# Editing a minibinder against a Shewanella GNAT family acetyltransferase

Target sequence: MVTIRAYQQSDADAVYQLFYDTVHTINCRDYSQAQLQAWAPEIADKRRWQQRLLCNQPLLAYANEQILGYADLQPDGLIDQFFCHHAHQQQGVGSALMQALLIKAQQLQLQRMYAHVSITAKPFFERWHFQTIRMQQVTIRDQQLTNYLMEKSLVYLY

Starting binder: ERAIEGMSRRERRRFRRRVVRPLMRRKLELRRRARAHRARGEEPPEEVEDEYYAVAPRLRAYVEALAALAQ

Every structure and every effect on binding described here comes from a computational prediction, and none has been measured.

## Q71S

Q: What does Q71S do to the starting design, our first template?

A: The mutant ranks about the same, so the template, meaning the best design so far, is unchanged. The binder's loop residue Gln71 only grazes target Gln107, and serine makes no lasting contact, suggesting there is little to lose here.

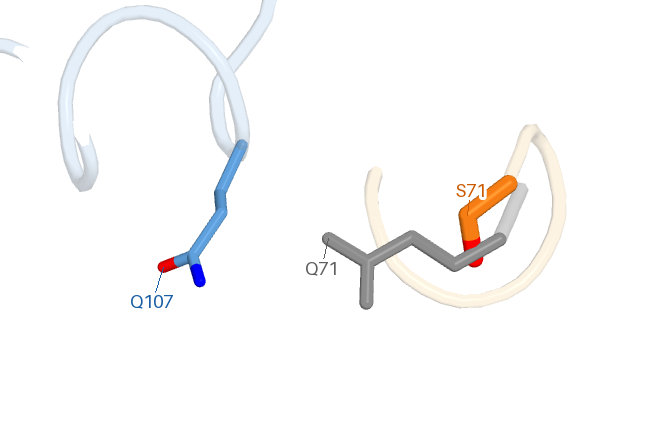
Q71S beside target Gln107, with the old side chain gray, the new one orange and target residues blue. Dashes in these pictures mark polar contacts in a single prediction; a bond that most other predictions lack is treated as absent in the text.

## R31Q+R60K+V63I+E64S

Q: How does R31Q+R60K+V63I+E64S compare with the template?

A: It ranks lower and is dropped, with no reliable placement on the target. In the template, binder Arg31 forms a salt bridge with target Asp76, rests on Leu78 and hydrogen-bonds to Tyr114. Binder Arg60 hydrogen-bonds to target Gln74 and the backbone of Cys55 and Asn56. The binder's Val63 touches target Pro75, while its Glu64 has no steady partner. Glutamine and lysine may not reproduce the arginines' bonding, but no edit is isolated.

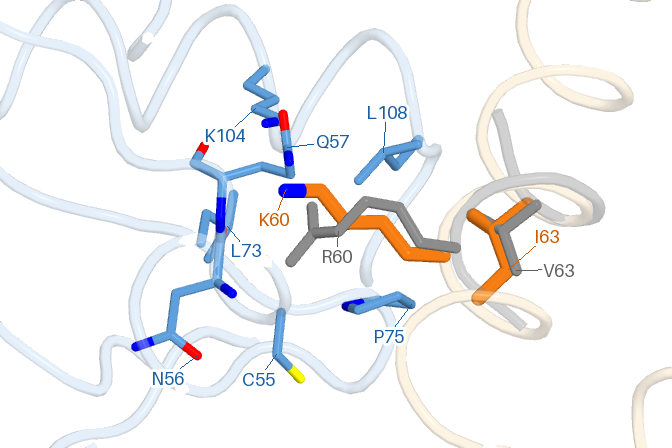
R60K and V63I overlaid on the template's pose, near target Cys55, Asn56, Gln57 and Pro75.

## E49K

Q: What follows from the charge reversal E49K in helix 3?

A: The mutant is less likely to bind, by the model, and is set aside. Binder Glu49 forms a salt bridge with target Arg48, which lysine cannot do. That loss may matter in this template, but the mutant's position is too uncertain to tell.

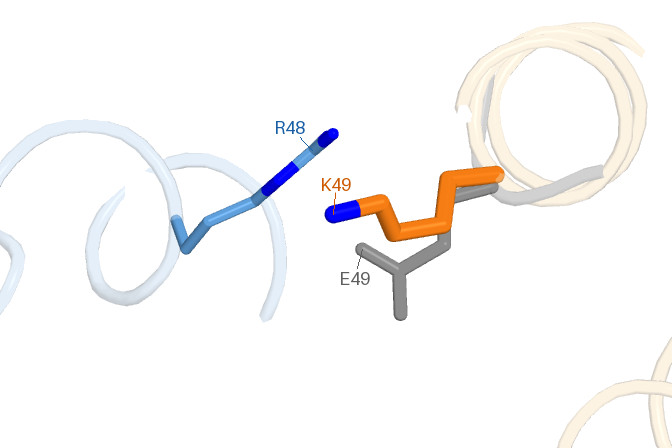
E49K overlaid on the template's pose, beside target Arg48.

## R35H+R38H

Q: How does R35H+R38H in helix 2 fare?

A: It is inferior by the score and is not kept. Binder Arg35 and Arg38 merely brush target His116 and Thr139, respectively, yet the mutant has no dependable pose. Such faint contacts do not explain the result.

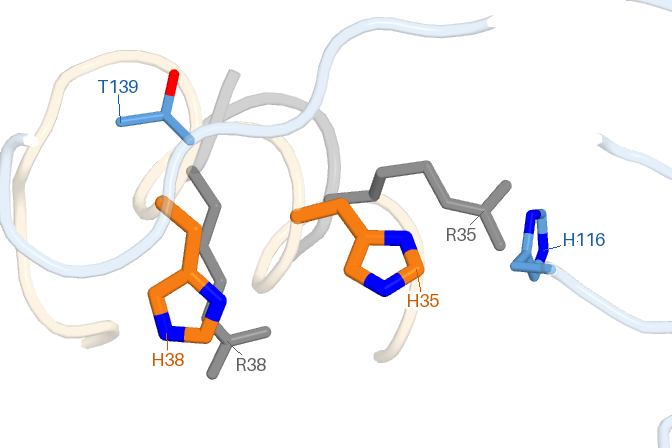
R35H and R38H with target His116 and Thr139.

## R31D+E46K+E49K+L59F

Q: What is the effect of R31D+E46K+E49K+L59F?

A: These edits are expected to reduce affinity sharply, and the template stays. Three charge reversals remove the binder's salt bridges from Arg31 to target Asp76, Glu46 to target Arg47 and Glu49 to target Arg48. Binder Leu59, which lies against target Pro75, also grows bulkier. Repulsion is plausible, but with no trustworthy pose and several edits, the cause remains open.

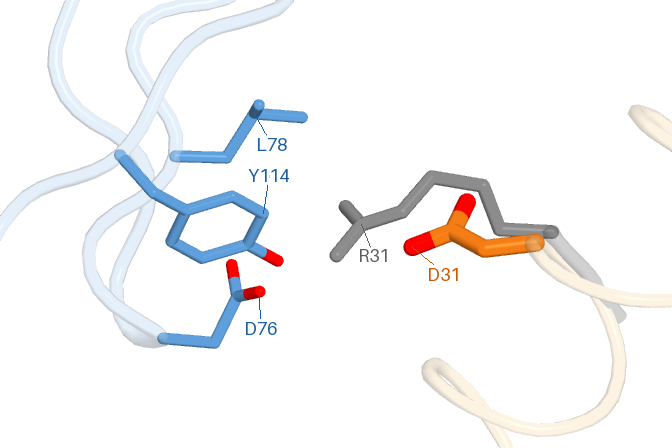
R31D overlaid on the template's pose, facing target Asp76, Leu78 and Tyr114.

## A67Q

Q: What happens with A67Q, near the end of helix 3?

A: The mutant ranks far lower and is discarded. Binder Ala67 sits against target Leu108, and with glutamine the model finds no convincing placement. A longer, polar side chain probably fits poorly at this close, nonpolar contact.

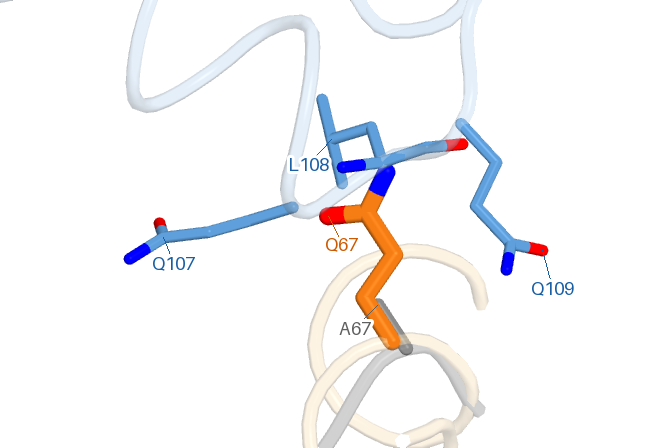
A67Q overlaid on the template's pose, by target Gln107, Leu108 and Gln109.

## R31E+Y53N+A67V+Q71M

Q: Where does R31E+Y53N+A67V+Q71M rank?

A: It ranks far lower, without a reliable pose, and is not carried forward. An acid replaces the binder's arginine facing target Asp76, the Tyr53 ring that covers target Gln51 and Cys55 disappears, and a branched valine replaces the alanine by target Leu108. Any of these could contribute, while binder position 71 has little contact to lose.

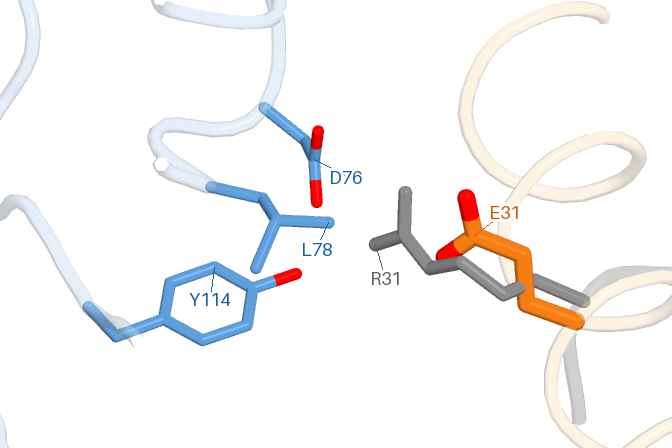
R31E overlaid on the template's pose, near target Asp76, Leu78 and Tyr114.

## Y53W+R60L

Q: What does the model make of Y53W+R60L?

A: The mutant is much less likely to bind, by the model, so the template stands. Tryptophan enlarges the binder ring that meets target Gln51 and Cys55, and leucine cannot make binder Arg60's side-chain hydrogen bonds. The pose is uncertain, and crowding cannot be told apart from lost bonding.

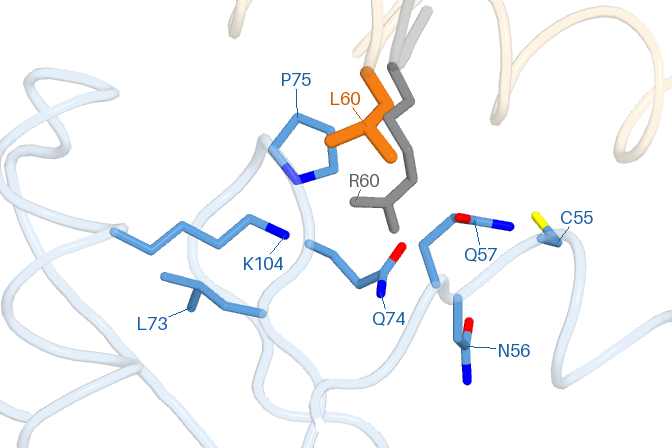
R60L with target Cys55, Asn56, Gln57 and Gln74.

## K27F+A39S

Q: How does K27F+A39S in helix 2 compare?

A: It is far superior by the score and becomes the template. Binder Lys27 hydrogen-bonds to target Gln74, whereas Phe27 lies against target Pro75. Aromatic rings pair well with proline, making this the likelier source of the gain, although neither edit is tested alone. Binder Ser39, like alanine, just skims target Thr139. Elsewhere, binder Glu43 gains contact with target Arg48, and binder Glu46 loses its salt bridge to target Arg47.

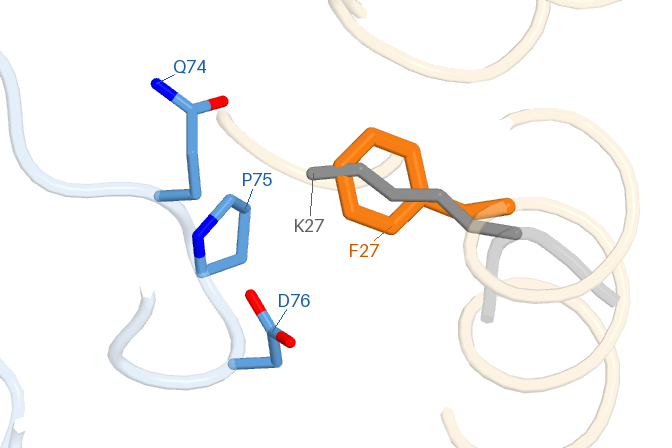
K27F with target Gln74, Pro75 and Asp76.

## L28A

Q: What does L28A do to this template?

A: It is expected to reduce affinity and is not kept. Binder Leu28 rests against target Asp76, which alanine no longer steadily reaches. Other contacts appear, including binder Phe27 with Asp76 and binder Val63 with target Leu108, but apparently they do not replace the leucine's bulk.

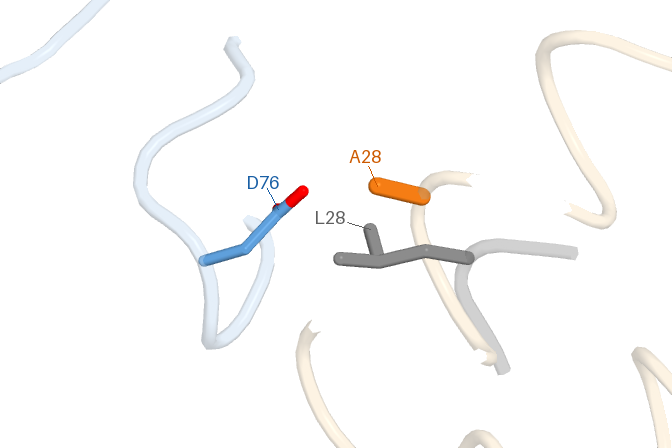
L28A beside target Asp76.

## R31E

Q: What is the result of R31E by itself?

A: The mutant ranks far lower and is rejected, with no credible placement. Glutamate cannot form binder Arg31's salt bridge to target Asp76 and would bring two negative charges together. The arginine's contacts with target Leu78 and Tyr114 are also at stake. As a lone edit, this is direct evidence that the prediction depends on this position.

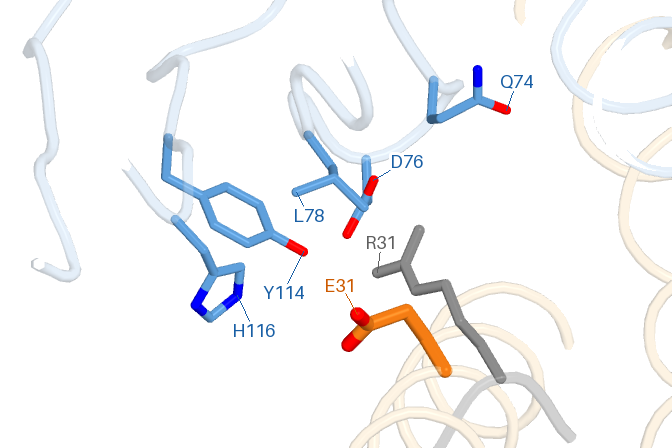
R31E with target Asp76, Leu78 and Tyr114.

## G41Y+E49F+R60Y+E64I

Q: How does G41Y+E49F+R60Y+E64I perform?

A: It is inferior by the score, and the template remains. Binder Tyr60 leans on target Pro75 but lacks arginine's hydrogen bonds to Cys55 and Gln74. Binder Phe49 touches target Arg48 in place of a salt bridge. The binder's Tyr41 finds no steady partner, and its Ile64 only grazes target Leu108. Together, the edits seem to give up polar bonds for too little packing.

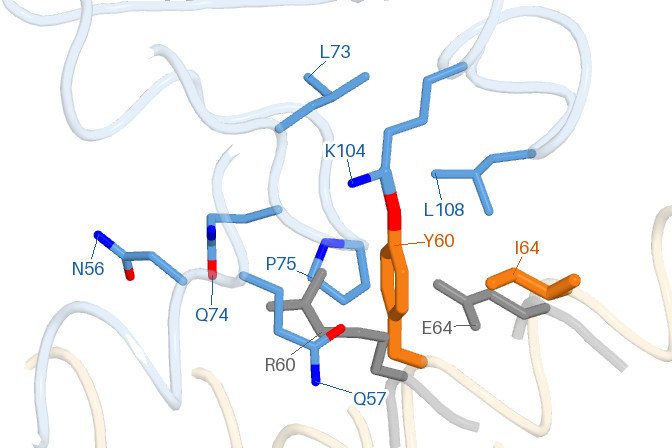
R60Y and E64I near target Gln74, Pro75, Lys104 and Leu108.

## M24R+E49S

Q: What comes of M24R+E49S?

A: The mutant is less likely to bind, by the model, and is dropped. Binder Met24 covers target Pro75 and Asp76, while arginine touches only Asp76 and forms no salt bridge. Binder Ser49 scarcely reaches target Arg48. Either the lost proline cover or the lost Glu49 salt bridge could be responsible.

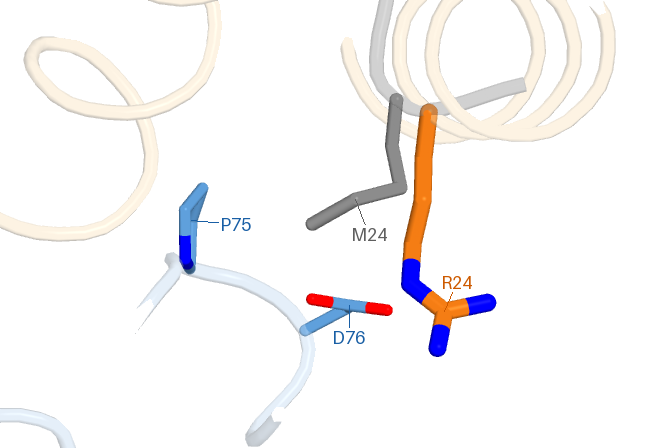
M24R with target Pro75 and Asp76.

## R35N+R60L

Q: Where does R35N+R60L stand against the template?

A: It ranks lower and is set aside. Binder Arg35 hydrogen-bonds to target His116 in this template, and asparagine makes no stable contact. Binder Leu60 meets target Pro75 and Leu108 but gives up the bonds to Cys55 and Gln74. Nonpolar contact seems a poor substitute here, though the two edits are not separated.

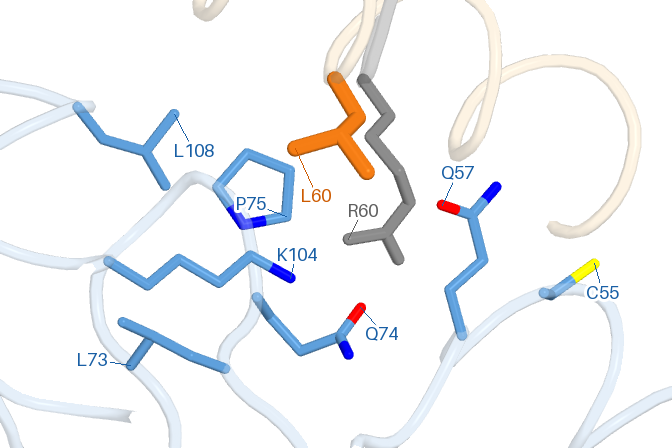
R60L among target Cys55, Gln74, Pro75 and Leu108.

## L59I

Q: What does the isomer swap L59I do?

A: The mutant ranks about level, and the template keeps its leucine. Binder Ile59 has less contact with target Pro75, while binder Val63 moves against that proline and may compensate.

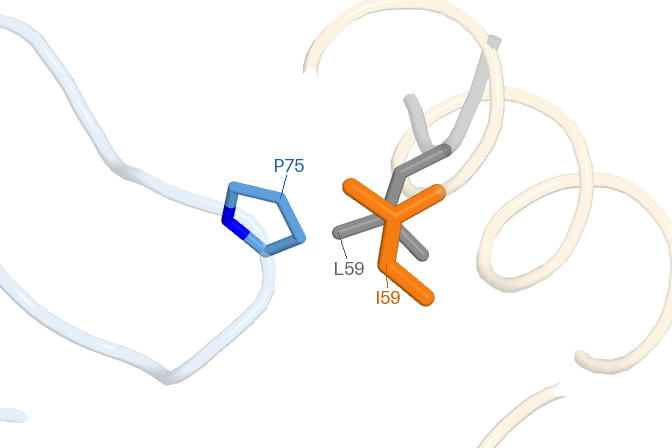
L59I beside target Pro75.

## E64K

Q: How does the charge reversal E64K fare?

A: It is expected to enhance affinity, and the mutant becomes the template. Binder Glu64 only brushes target Lys104 and Leu108, whereas lysine lies against Leu108, plausibly through its long hydrocarbon stem. Binder Ser39 also gains a backbone-to-backbone hydrogen bond with target Arg141, so the benefit may not be purely local.

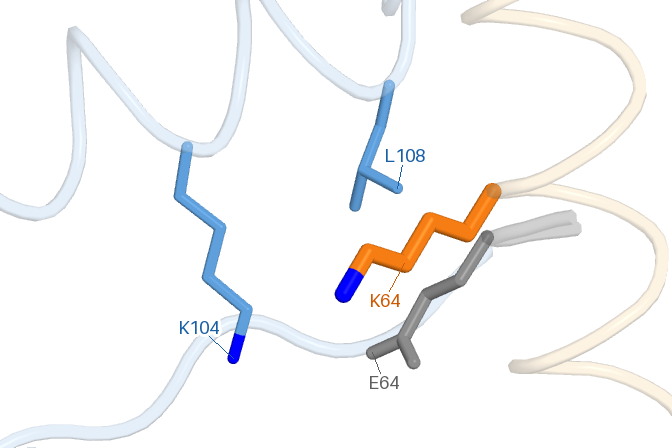
E64K with target Lys104 and Leu108.

## A34M+R35Q+E43D+E49R

Q: What is the outcome of A34M+R35Q+E43D+E49R?

A: The mutant is superior by the score and becomes the template. Binder Met34, like alanine, has no steady target contact, and binder Gln35 gives up arginine's salt bridge to target Asp80. In the binder's loop, Asp43 keeps the salt bridge that Glu43 makes with target Arg48. Binder Arg49 still lies against Arg48, but like charges replace a salt bridge.

These contacts do not explain the gain. They do temper the E49K result, since a positive residue at binder position 49 is tolerated in this combination.

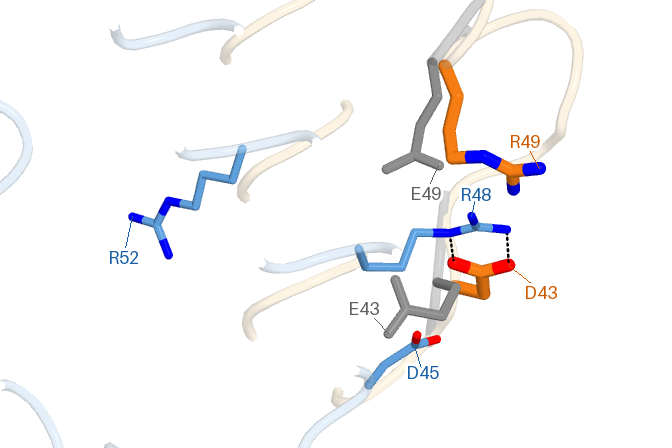
E43D and E49R near target Asp45, Arg48 and Arg52.

## A3F+R31I+S39R+R49D

Q: What does A3F+R31I+S39R+R49D do?

A: The mutant is far less likely to bind, by the model, and is discarded without a reliable pose. Binder Ala3 has no steady target contact, Ser39 bonds through its backbone, and Asp49 could in principle pair with target Arg48. Losing binder Arg31's bonds to target Asp76 and Tyr114 is the leading suspect, given R31E, but it is not isolated here.

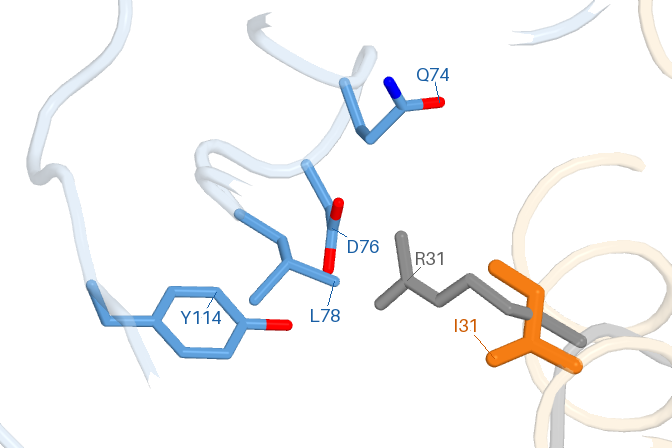
R31I overlaid on the template's pose, facing target Asp76, Leu78 and Tyr114.

## The final design

The best design carries K27F+A34M+R35Q+A39S+E43D+E49R+E64K. It ranks far higher than the start, and its interface is predicted with confidence.

Final binder: ERAIEGMSRRERRRFRRRVVRPLMRRFLELRRRMQAHRSRGEDPPEEVRDEYYAVAPRLRAYVKALAALAQ

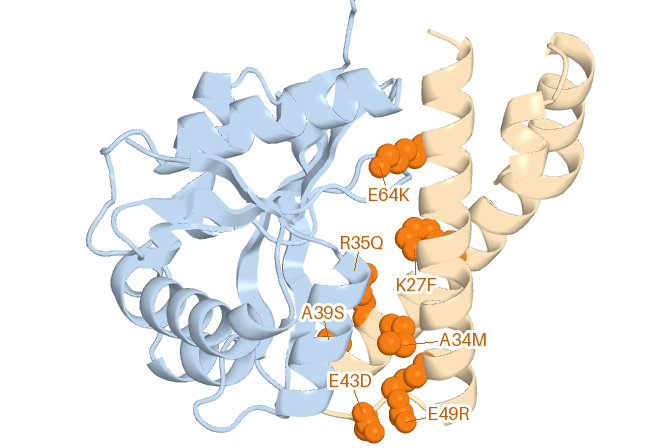
The whole final complex, with the target pale blue, the binder pale orange and side chains that differ from the start as orange spheres.

## What the predictions favor

The target's Gln74 to Asp76 loop is the center of the modelled interface. The predictions favor surrounding it with hydrophobic binder side chains: Met24, Phe27, Leu28 and either leucine or isoleucine at 59. They also favor binder Arg31, reaching target Asp76 and Tyr114, and binder Arg60, bonding to target Gln74 and the Cys55 backbone. Every mutant replacing either arginine ranks lower, though Arg60 is never edited alone.

Near target Leu108, the binder does best with a small Ala67 beside Val63, and with lysine at 64, although that lysine's contact is not evident in the final complex. Binder Tyr52 and Tyr53 cover target Cys55. Target Arg48 pairs with an acid at binder position 43, while position 49 follows no simple charge rule.

The predictions argue against an acid at binder position 31, shrinking Leu28 to alanine, a long polar residue at 67 and, less firmly, trading Arg60's hydrogen bonds for hydrophobic bulk.